One arginine stands out on the target, a toxin from Gammaproteobacteria. It sits on a helix, where acidic side chains from both chains of the starting antibody Fv converge on it.

Target sequence: MRFNVSREALEDLRAIGRYTQKIWGAAQRRKYLNGLDERFRFLATNPLISPLRAEFSPPVRIHHHDSHLIVYLVEDTHITIIRVLHGSMDIEAHLDN

Starting antibody: VH: EVQLVESGGGLVQPGGSLRLSCAASGFTLKKYKMSWVRQAPGKGLEWVSVIESKSNTYYADSVKGRFTISRHNSKNTLYLQMNSLRAEDTAVYYCARDRGEPDVWGQGTTVTVSS VL: DIVMTQSPSFLSASVGDRVTITCRASQGIIFLLAWYQQKPGKAPKLLIYAASYLESGVPSRFSGSGSGTEFTLTISSLQPEDFATYYCQQYFDFSPLTFGQGTKLEIK

Predicted structure:
Amino acid sequence: MRFNVSREALEDLRAIGRYTQKIWGAAQRRKYLNGLDERFRFLATNPLISPLRAEFSPPVRIHHHDSHLIVYLVEDTHITIIRVLHGSMDIEAHLDN
Amino acid sequence: EVQLVESGGGLVQPGGSLRLSCAASGFTLKKYKMSWVRQAPGKGLEWVSVIESKSNTYYADSVKGRFTISRHNSKNTLYLQMNSLRAEDTAVYYCARDRGEPDVWGQGTTVTVSS
Amino acid sequence: DIVMTQSPSFLSASVGDRVTITCRASQGIIFLLAWYQQKPGKAPKLLIYAASYLESGVPSRFSGSGSGTEFTLTISSLQPEDFATYYCQQYFDFSPLTFGQGTKLEIK
């Protein structure tokens, strides 16, 4: 199964990359973004590893990766990465963006 | 109906200054990241600068220290202050709304740096 | 700097042809690549984002593929309005963000 990335998740990745580079430098940014890409591929091959969170509309799956939460949907032929949020964020507030 | 309109381009001598403006309509500029991209005559596209917030600005190395990106939220206008201009800064300058990559572009304004 | 190299630099094709343009990154950029179309005298227009996502309003004959260092833009059946210059852009590294040198597509 493959993964797709929403516009909002793409914006999240860009913000993560800029912040990481500013604070910890380009090498850490590359490492972290590559780590997220590897995790997205892992979720695409193991889409049901995180439980479905029915309290959201639409229901989503949430996977922890380091200091971030990967919010995704499982669709027929792929998963969709909806958001990549910092672990301290209010998930519901950010999914309504 | 989402539009970006650049202005302020013109002919200037090396070492001179210009201030480019980009008026936004159909959306609230402060809600988005905004970019400047330039294109030298007969050449490809070159990223110049992006503003994410009042305190988060980024520049290409070729313009860092000489150019300043800013915006005026109540005027819904983006600016590029260009100082110490050089011949290689000659280009059409586009402003763009950045939603992960530039998605809405203005028509461009031409800057010519020549003796 | 991440250098983006497009091939070919010029391409001549007929209406109805399948056209393929490639973009190579000098280092891995995962999927953080966009494709733009620019017609003479006009601003660039976003076609593809995140390597393979079609921007809203872009005809379905356009498609993108690739990851890592090799990326492809395909036009499945060339139309007269597709005469333009096409650019790839990486946004994996923003110091600086870089574009490919462009591919000029001419219609016979």

Numbering runs sequentially along each chain. That arginine is target R7, and the site around it spans helices rich in arginine and leucine, along with a strand at F3 to V5. All structures and binding effects here are predictions from modelled interfaces, not measurements.

## Heavy-chain position 52

The first candidate, heavy-chain E52W in CDR-H2, is predicted to diminish binding. Glutamate packs against target R18 and forms a salt bridge with it, while tryptophan only packs. Heavy-chain E101 also loses its bridge to target R7. The lost charge pairing probably costs this design, and the starting antibody stays.

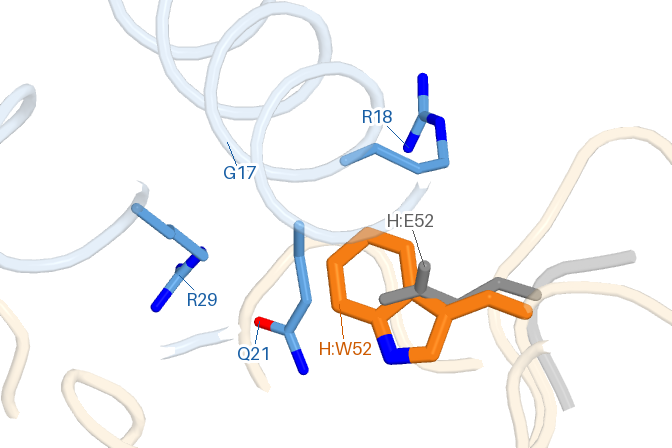
Heavy-chain E52W near target R18 and Q21, with the old binder laid onto the new pose, the old side chain gray, the new one orange and target residues blue. Throughout, dashed lines are the polar contacts of just the one model drawn; only those that persist from model to model count as bonds in the text.

## Replacements across both chains

Together, heavy-chain K33E and light-chain I30N and F92D are predicted to diminish binding sharply. K33 originally lies near target R18, I30 rests on target N34 and D37, and F92 on target R30 and L33. Making the last two polar may weaken their packing, but no reliable pose emerges and no single replacement can be blamed.

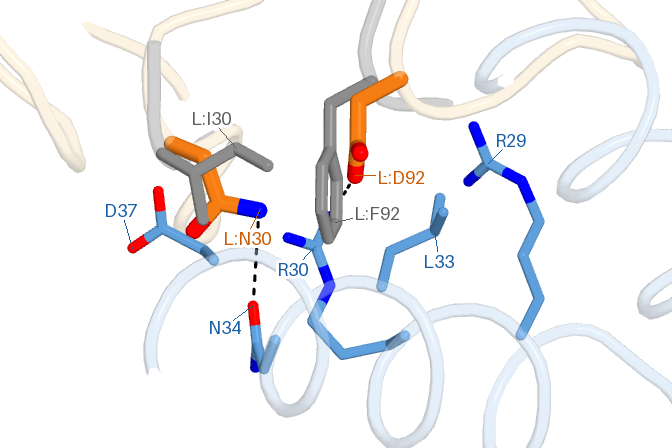
Light-chain F92D and I30N with target R29, R30, L33, N34 and D37.

## Histidine in CDR-H3

Heavy-chain R99H lowers predicted binding. Arginine packs against target R7 and forms a salt bridge with target E11. Histidine keeps the packing and adds a hydrogen bond to R7, but this shorter, mostly neutral side chain gives up the bridge.

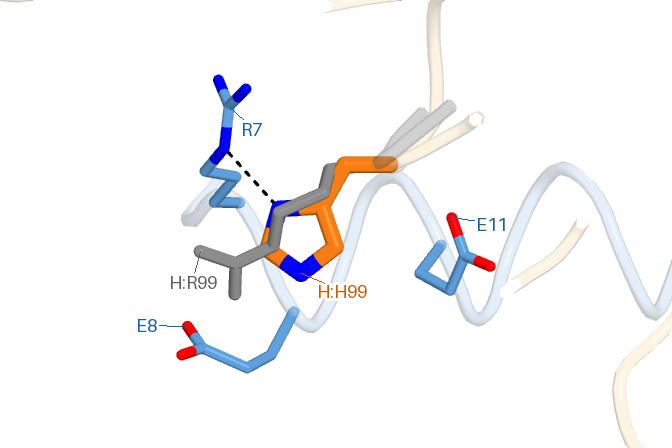
Heavy-chain R99H with target R7, E8 and E11.

## Methionine in CDR-H3

Binding is also predicted to diminish with heavy-chain R99M. Methionine is long and flexible like arginine but uncharged, and it only grazes target E11. Both results suggest that this acidic spot favors a positive partner, so R99 stays.

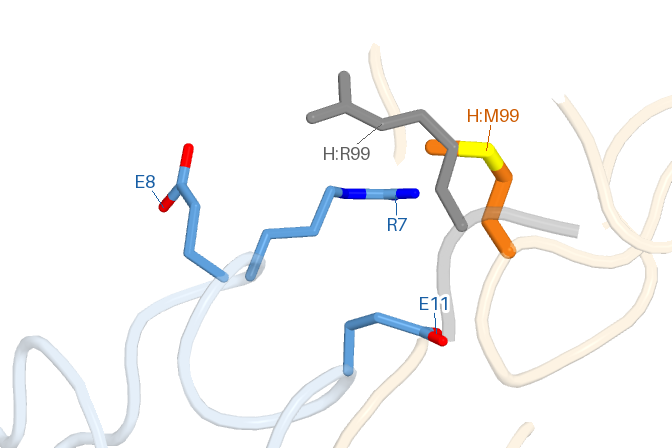
Heavy-chain R99M with target R7, E8 and E11.

## Heavy-chain position 33

Heavy-chain K33D, in CDR-H1, is predicted to boost binding. Lysine holds a positive charge close to target R18, whereas aspartate forms salt bridges with both R14 and R18. Turning repulsion into attraction is the likely reason, and this becomes the best design so far.

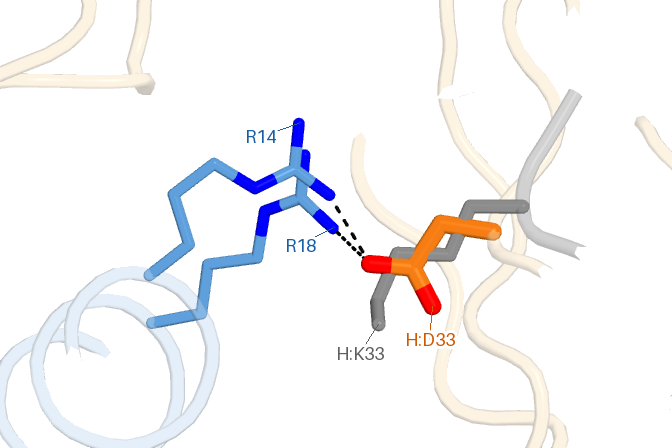
Heavy-chain K33D with target R14 and R18.

## Positions 58, 99 and 31

This candidate combines heavy-chain Y58V and R99E with light-chain F31I, and predicted binding falls steeply. In the best design so far, Y58 leans on target R18, R99 pairs with target E8 and E11, and F31 nestles among target F3, V5, L13, D37 and F40. Glutamate could repel those acids and the smaller side chains could leave gaps, but without a dependable pose these remain guesses.

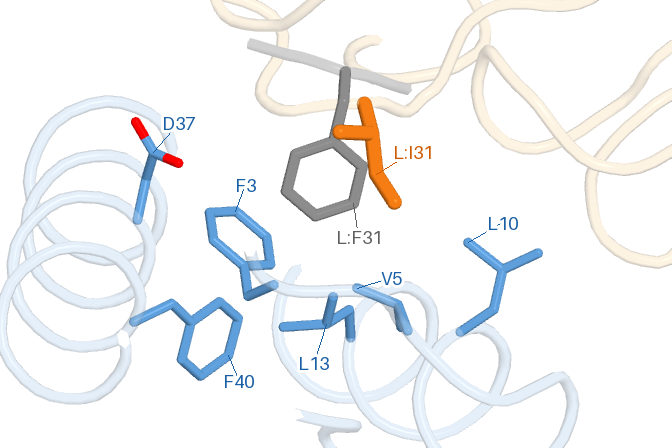
Light-chain F31I with target F3, V5, L13, D37 and F40.

## Heavy-chain position 56

Heavy-chain N56R, in CDR-H2, leaves predicted binding essentially unchanged. Asparagine brushes target K22, while arginine reaches over to pack on target Y19. The new contact seems to add little, and N56 is retained.

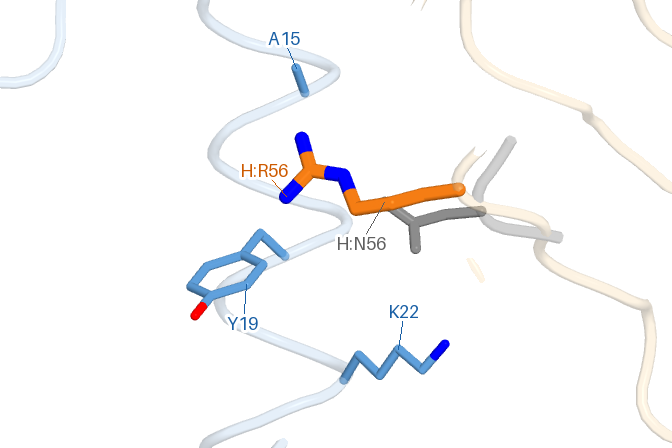
Heavy-chain N56R with target A15, Y19 and K22.

## Arginine in CDR-L2

A boost in binding is predicted for light-chain Y53R. Like tyrosine, arginine packs on target N4 and hydrogen-bonds to the backbone of target V5, though it drops the hydrogen bond to N4. Elsewhere, light-chain D93 gains a salt bridge with target R30, while some heavy-chain packing on target R18 is lost. The local contacts do not explain the gain, but Y53R joins K33D in the best design so far.

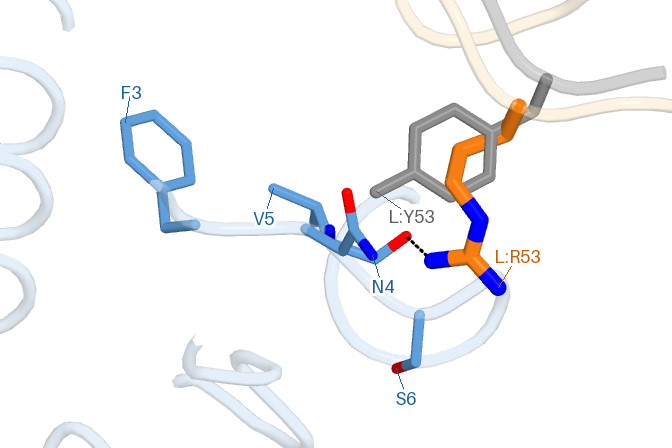
Light-chain Y53R with target F3, N4, V5 and S6.

## Light-chain position 92

Light-chain F92H, in CDR-L3, is predicted to diminish binding. Histidine preserves the backbone hydrogen bond to target R29 and the packing on R30 and L33, and adds a hydrogen bond to N34. A more polar ring may suit the leucine less well, and heavy-chain D33 also loses its bridge to target R14. F92 stays.

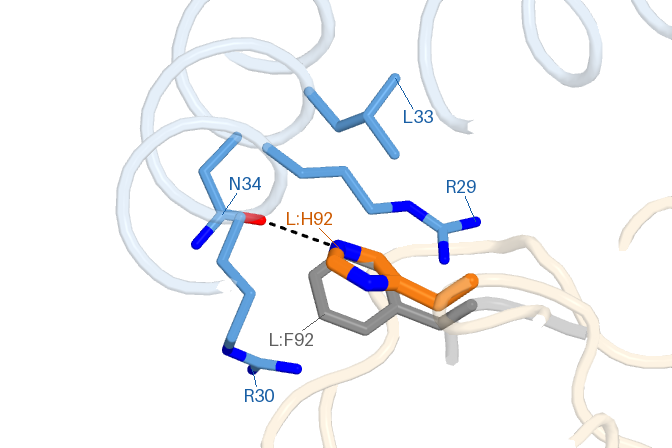
Light-chain F92H with target R29, R30, L33 and N34.

## Light-chain position 31

On its own, light-chain F31I in CDR-L1 is predicted to diminish binding greatly. The phenylalanine ring lies in a largely hydrophobic patch between the target's strand and helices. Isoleucine only skims target F3 and V5 and no longer packs on L13, D37 or F40. Hydrophobicity alone appears insufficient without the ring's size and shape.

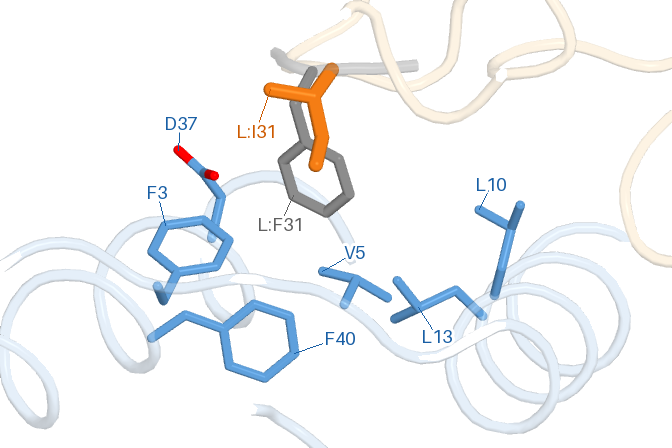
Light-chain F31I with target F3, V5, L13, D37 and F40.

## Light-chain position 30

Next door, light-chain I30W brings a large drop in predicted binding. Isoleucine rests on target L33, N34 and D37. Tryptophan extends to target L13, L36 and F40 and hydrogen-bonds to D37, but light-chain F31 loses its packing on L13, D37 and F40. The larger ring seems to displace its neighbor, so the new contacts come at the expense of established ones. I30 stays.

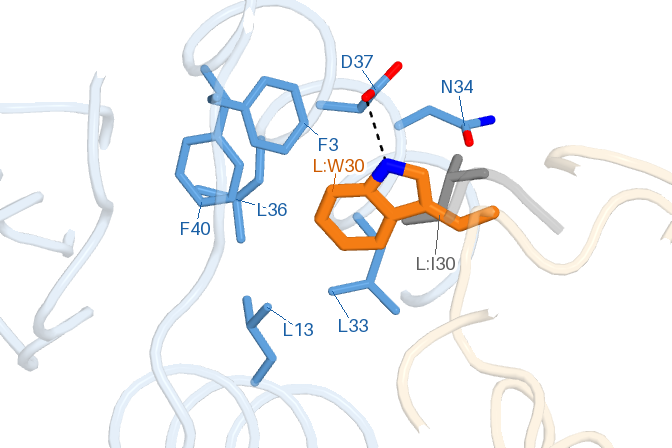
Light-chain I30W with target L13, L33, L36, D37 and F40.

## Heavy-chain position 100

With heavy-chain G100A in CDR-H3, predicted binding holds about steady. Glycine has only slight contact with target R14, while alanine packs on target L10 and its backbone hydrogen-bonds to R14. Salt bridges are gained and lost elsewhere. The methyl group appears to fit without clear benefit and is not carried forward.

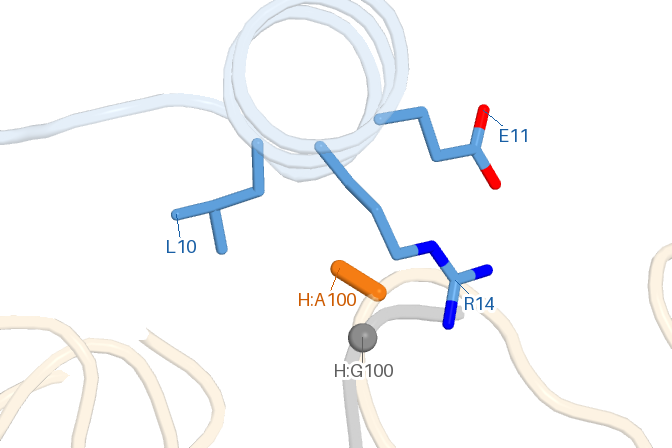
Heavy-chain G100A with target L10, E11 and R14.

## Glutamine in CDR-L2

Light-chain R53Q is predicted to boost binding. Glutamine keeps the packing on target N4 and the hydrogen bond to the V5 backbone, so neither needs a ring or a charge. Heavy-chain R99 gains a bridge to target E8, but the local contacts again leave the gain unexplained. This is now the best design so far.

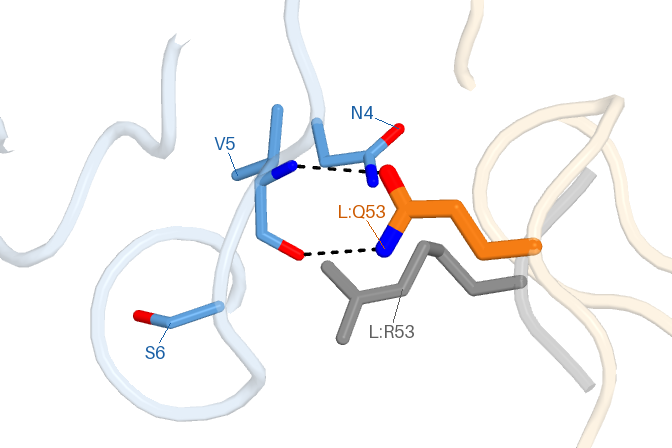
Light-chain R53Q with target N4, V5 and S6.

## Positions 52, 102 and 55

Combining heavy-chain E52W and P102L with light-chain E55R is predicted to boost binding. W52 again packs on target R18 without a salt bridge. Position 102, in CDR-H3, has no stable target contact before or after, and position 55, in CDR-L2, gives up its bridge to target R7.

These contacts do not explain the gain, and no single replacement can take credit. Heavy-chain D33 now pairs with R18, which may make E52 more dispensable than it was at the start. All three replacements are carried forward.

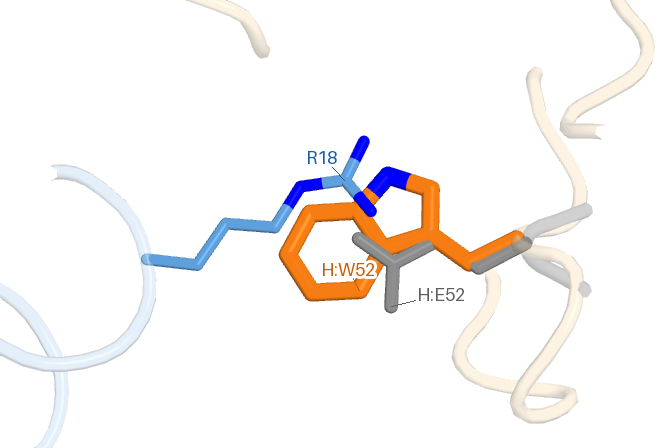
Heavy-chain E52W with target R18, the old binder laid onto the new pose.

## Light-chain positions 52, 92 and 94

Light-chain S52N, F92L and F94Y together diminish predicted binding. N52, like serine, only grazes the target's strand. Y94 keeps the packing on target Q21, adds a hydrogen bond to it and leans on target R29. L92 retains the backbone hydrogen bond to R29 but loses the packing on R30 and L33. That loss is a plausible cause, though it is not tested alone, and the candidate is set aside.

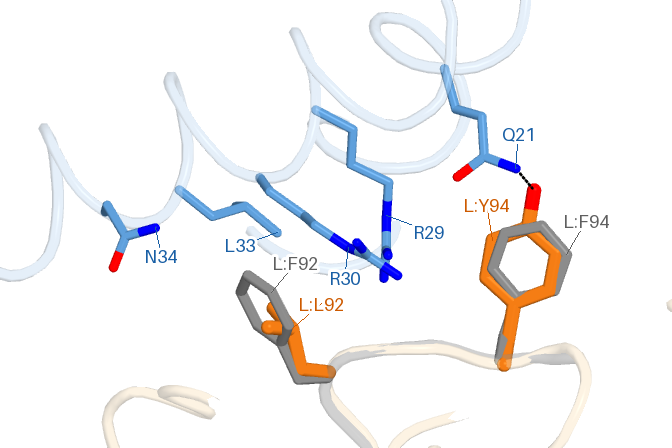
Light-chain F92L and F94Y with target Q21, R29, R30, L33 and N34.

## What the target favors

The best design overall carries heavy-chain K33D, E52W and P102L and light-chain Y53Q and E55R. It is predicted to bind far better than the starting antibody, with a confidently modelled interface.

Final antibody: VH: EVQLVESGGGLVQPGGSLRLSCAASGFTLKKYDMSWVRQAPGKGLEWVSVIWSKSNTYYADSVKGRFTISRHNSKNTLYLQMNSLRAEDTAVYYCARDRGELDVWGQGTTVTVSS VL: DIVMTQSPSFLSASVGDRVTITCRASQGIIFLLAWYQQKPGKAPKLLIYAASQLRSGVPSRFSGSGSGTEFTLTISSLQPEDFATYYCQQYFDFSPLTFGQGTKLEIK

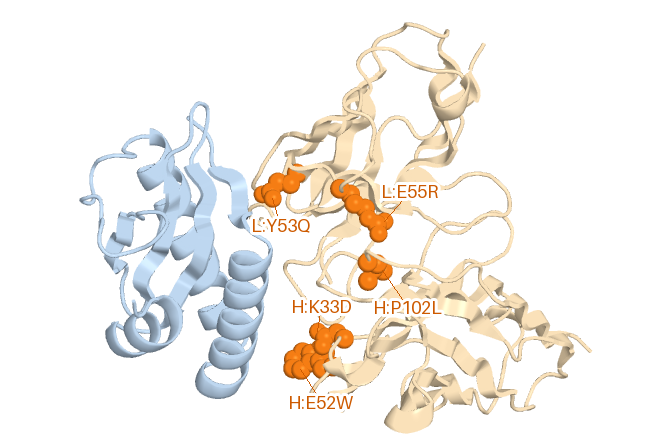
The whole final complex, with the target pale blue, the binder pale orange and side chains that differ from the start as orange spheres.

The predictions favor acids facing the target's arginines: heavy-chain D33 at R14 and R18, D98 at R14 and E101 at R7, and light-chain D93 at R29 and R30. Heavy-chain 99, near target E8 and E11, does best as arginine, although its salt bridges vary between models.

They also favor phenylalanine at light-chain 31 against target F3, V5 and F40, with a modestly sized isoleucine beside it at 30. Light-chain 92 prefers phenylalanine against target R30 and L33, and light-chain 53 does best as glutamine, hydrogen-bonded to the V5 backbone.

The predictions argue against lysine beside target R18, against removing the positive charge at heavy-chain 99, and against shrinking or crowding light-chain F31, even when a replacement makes new contacts of its own.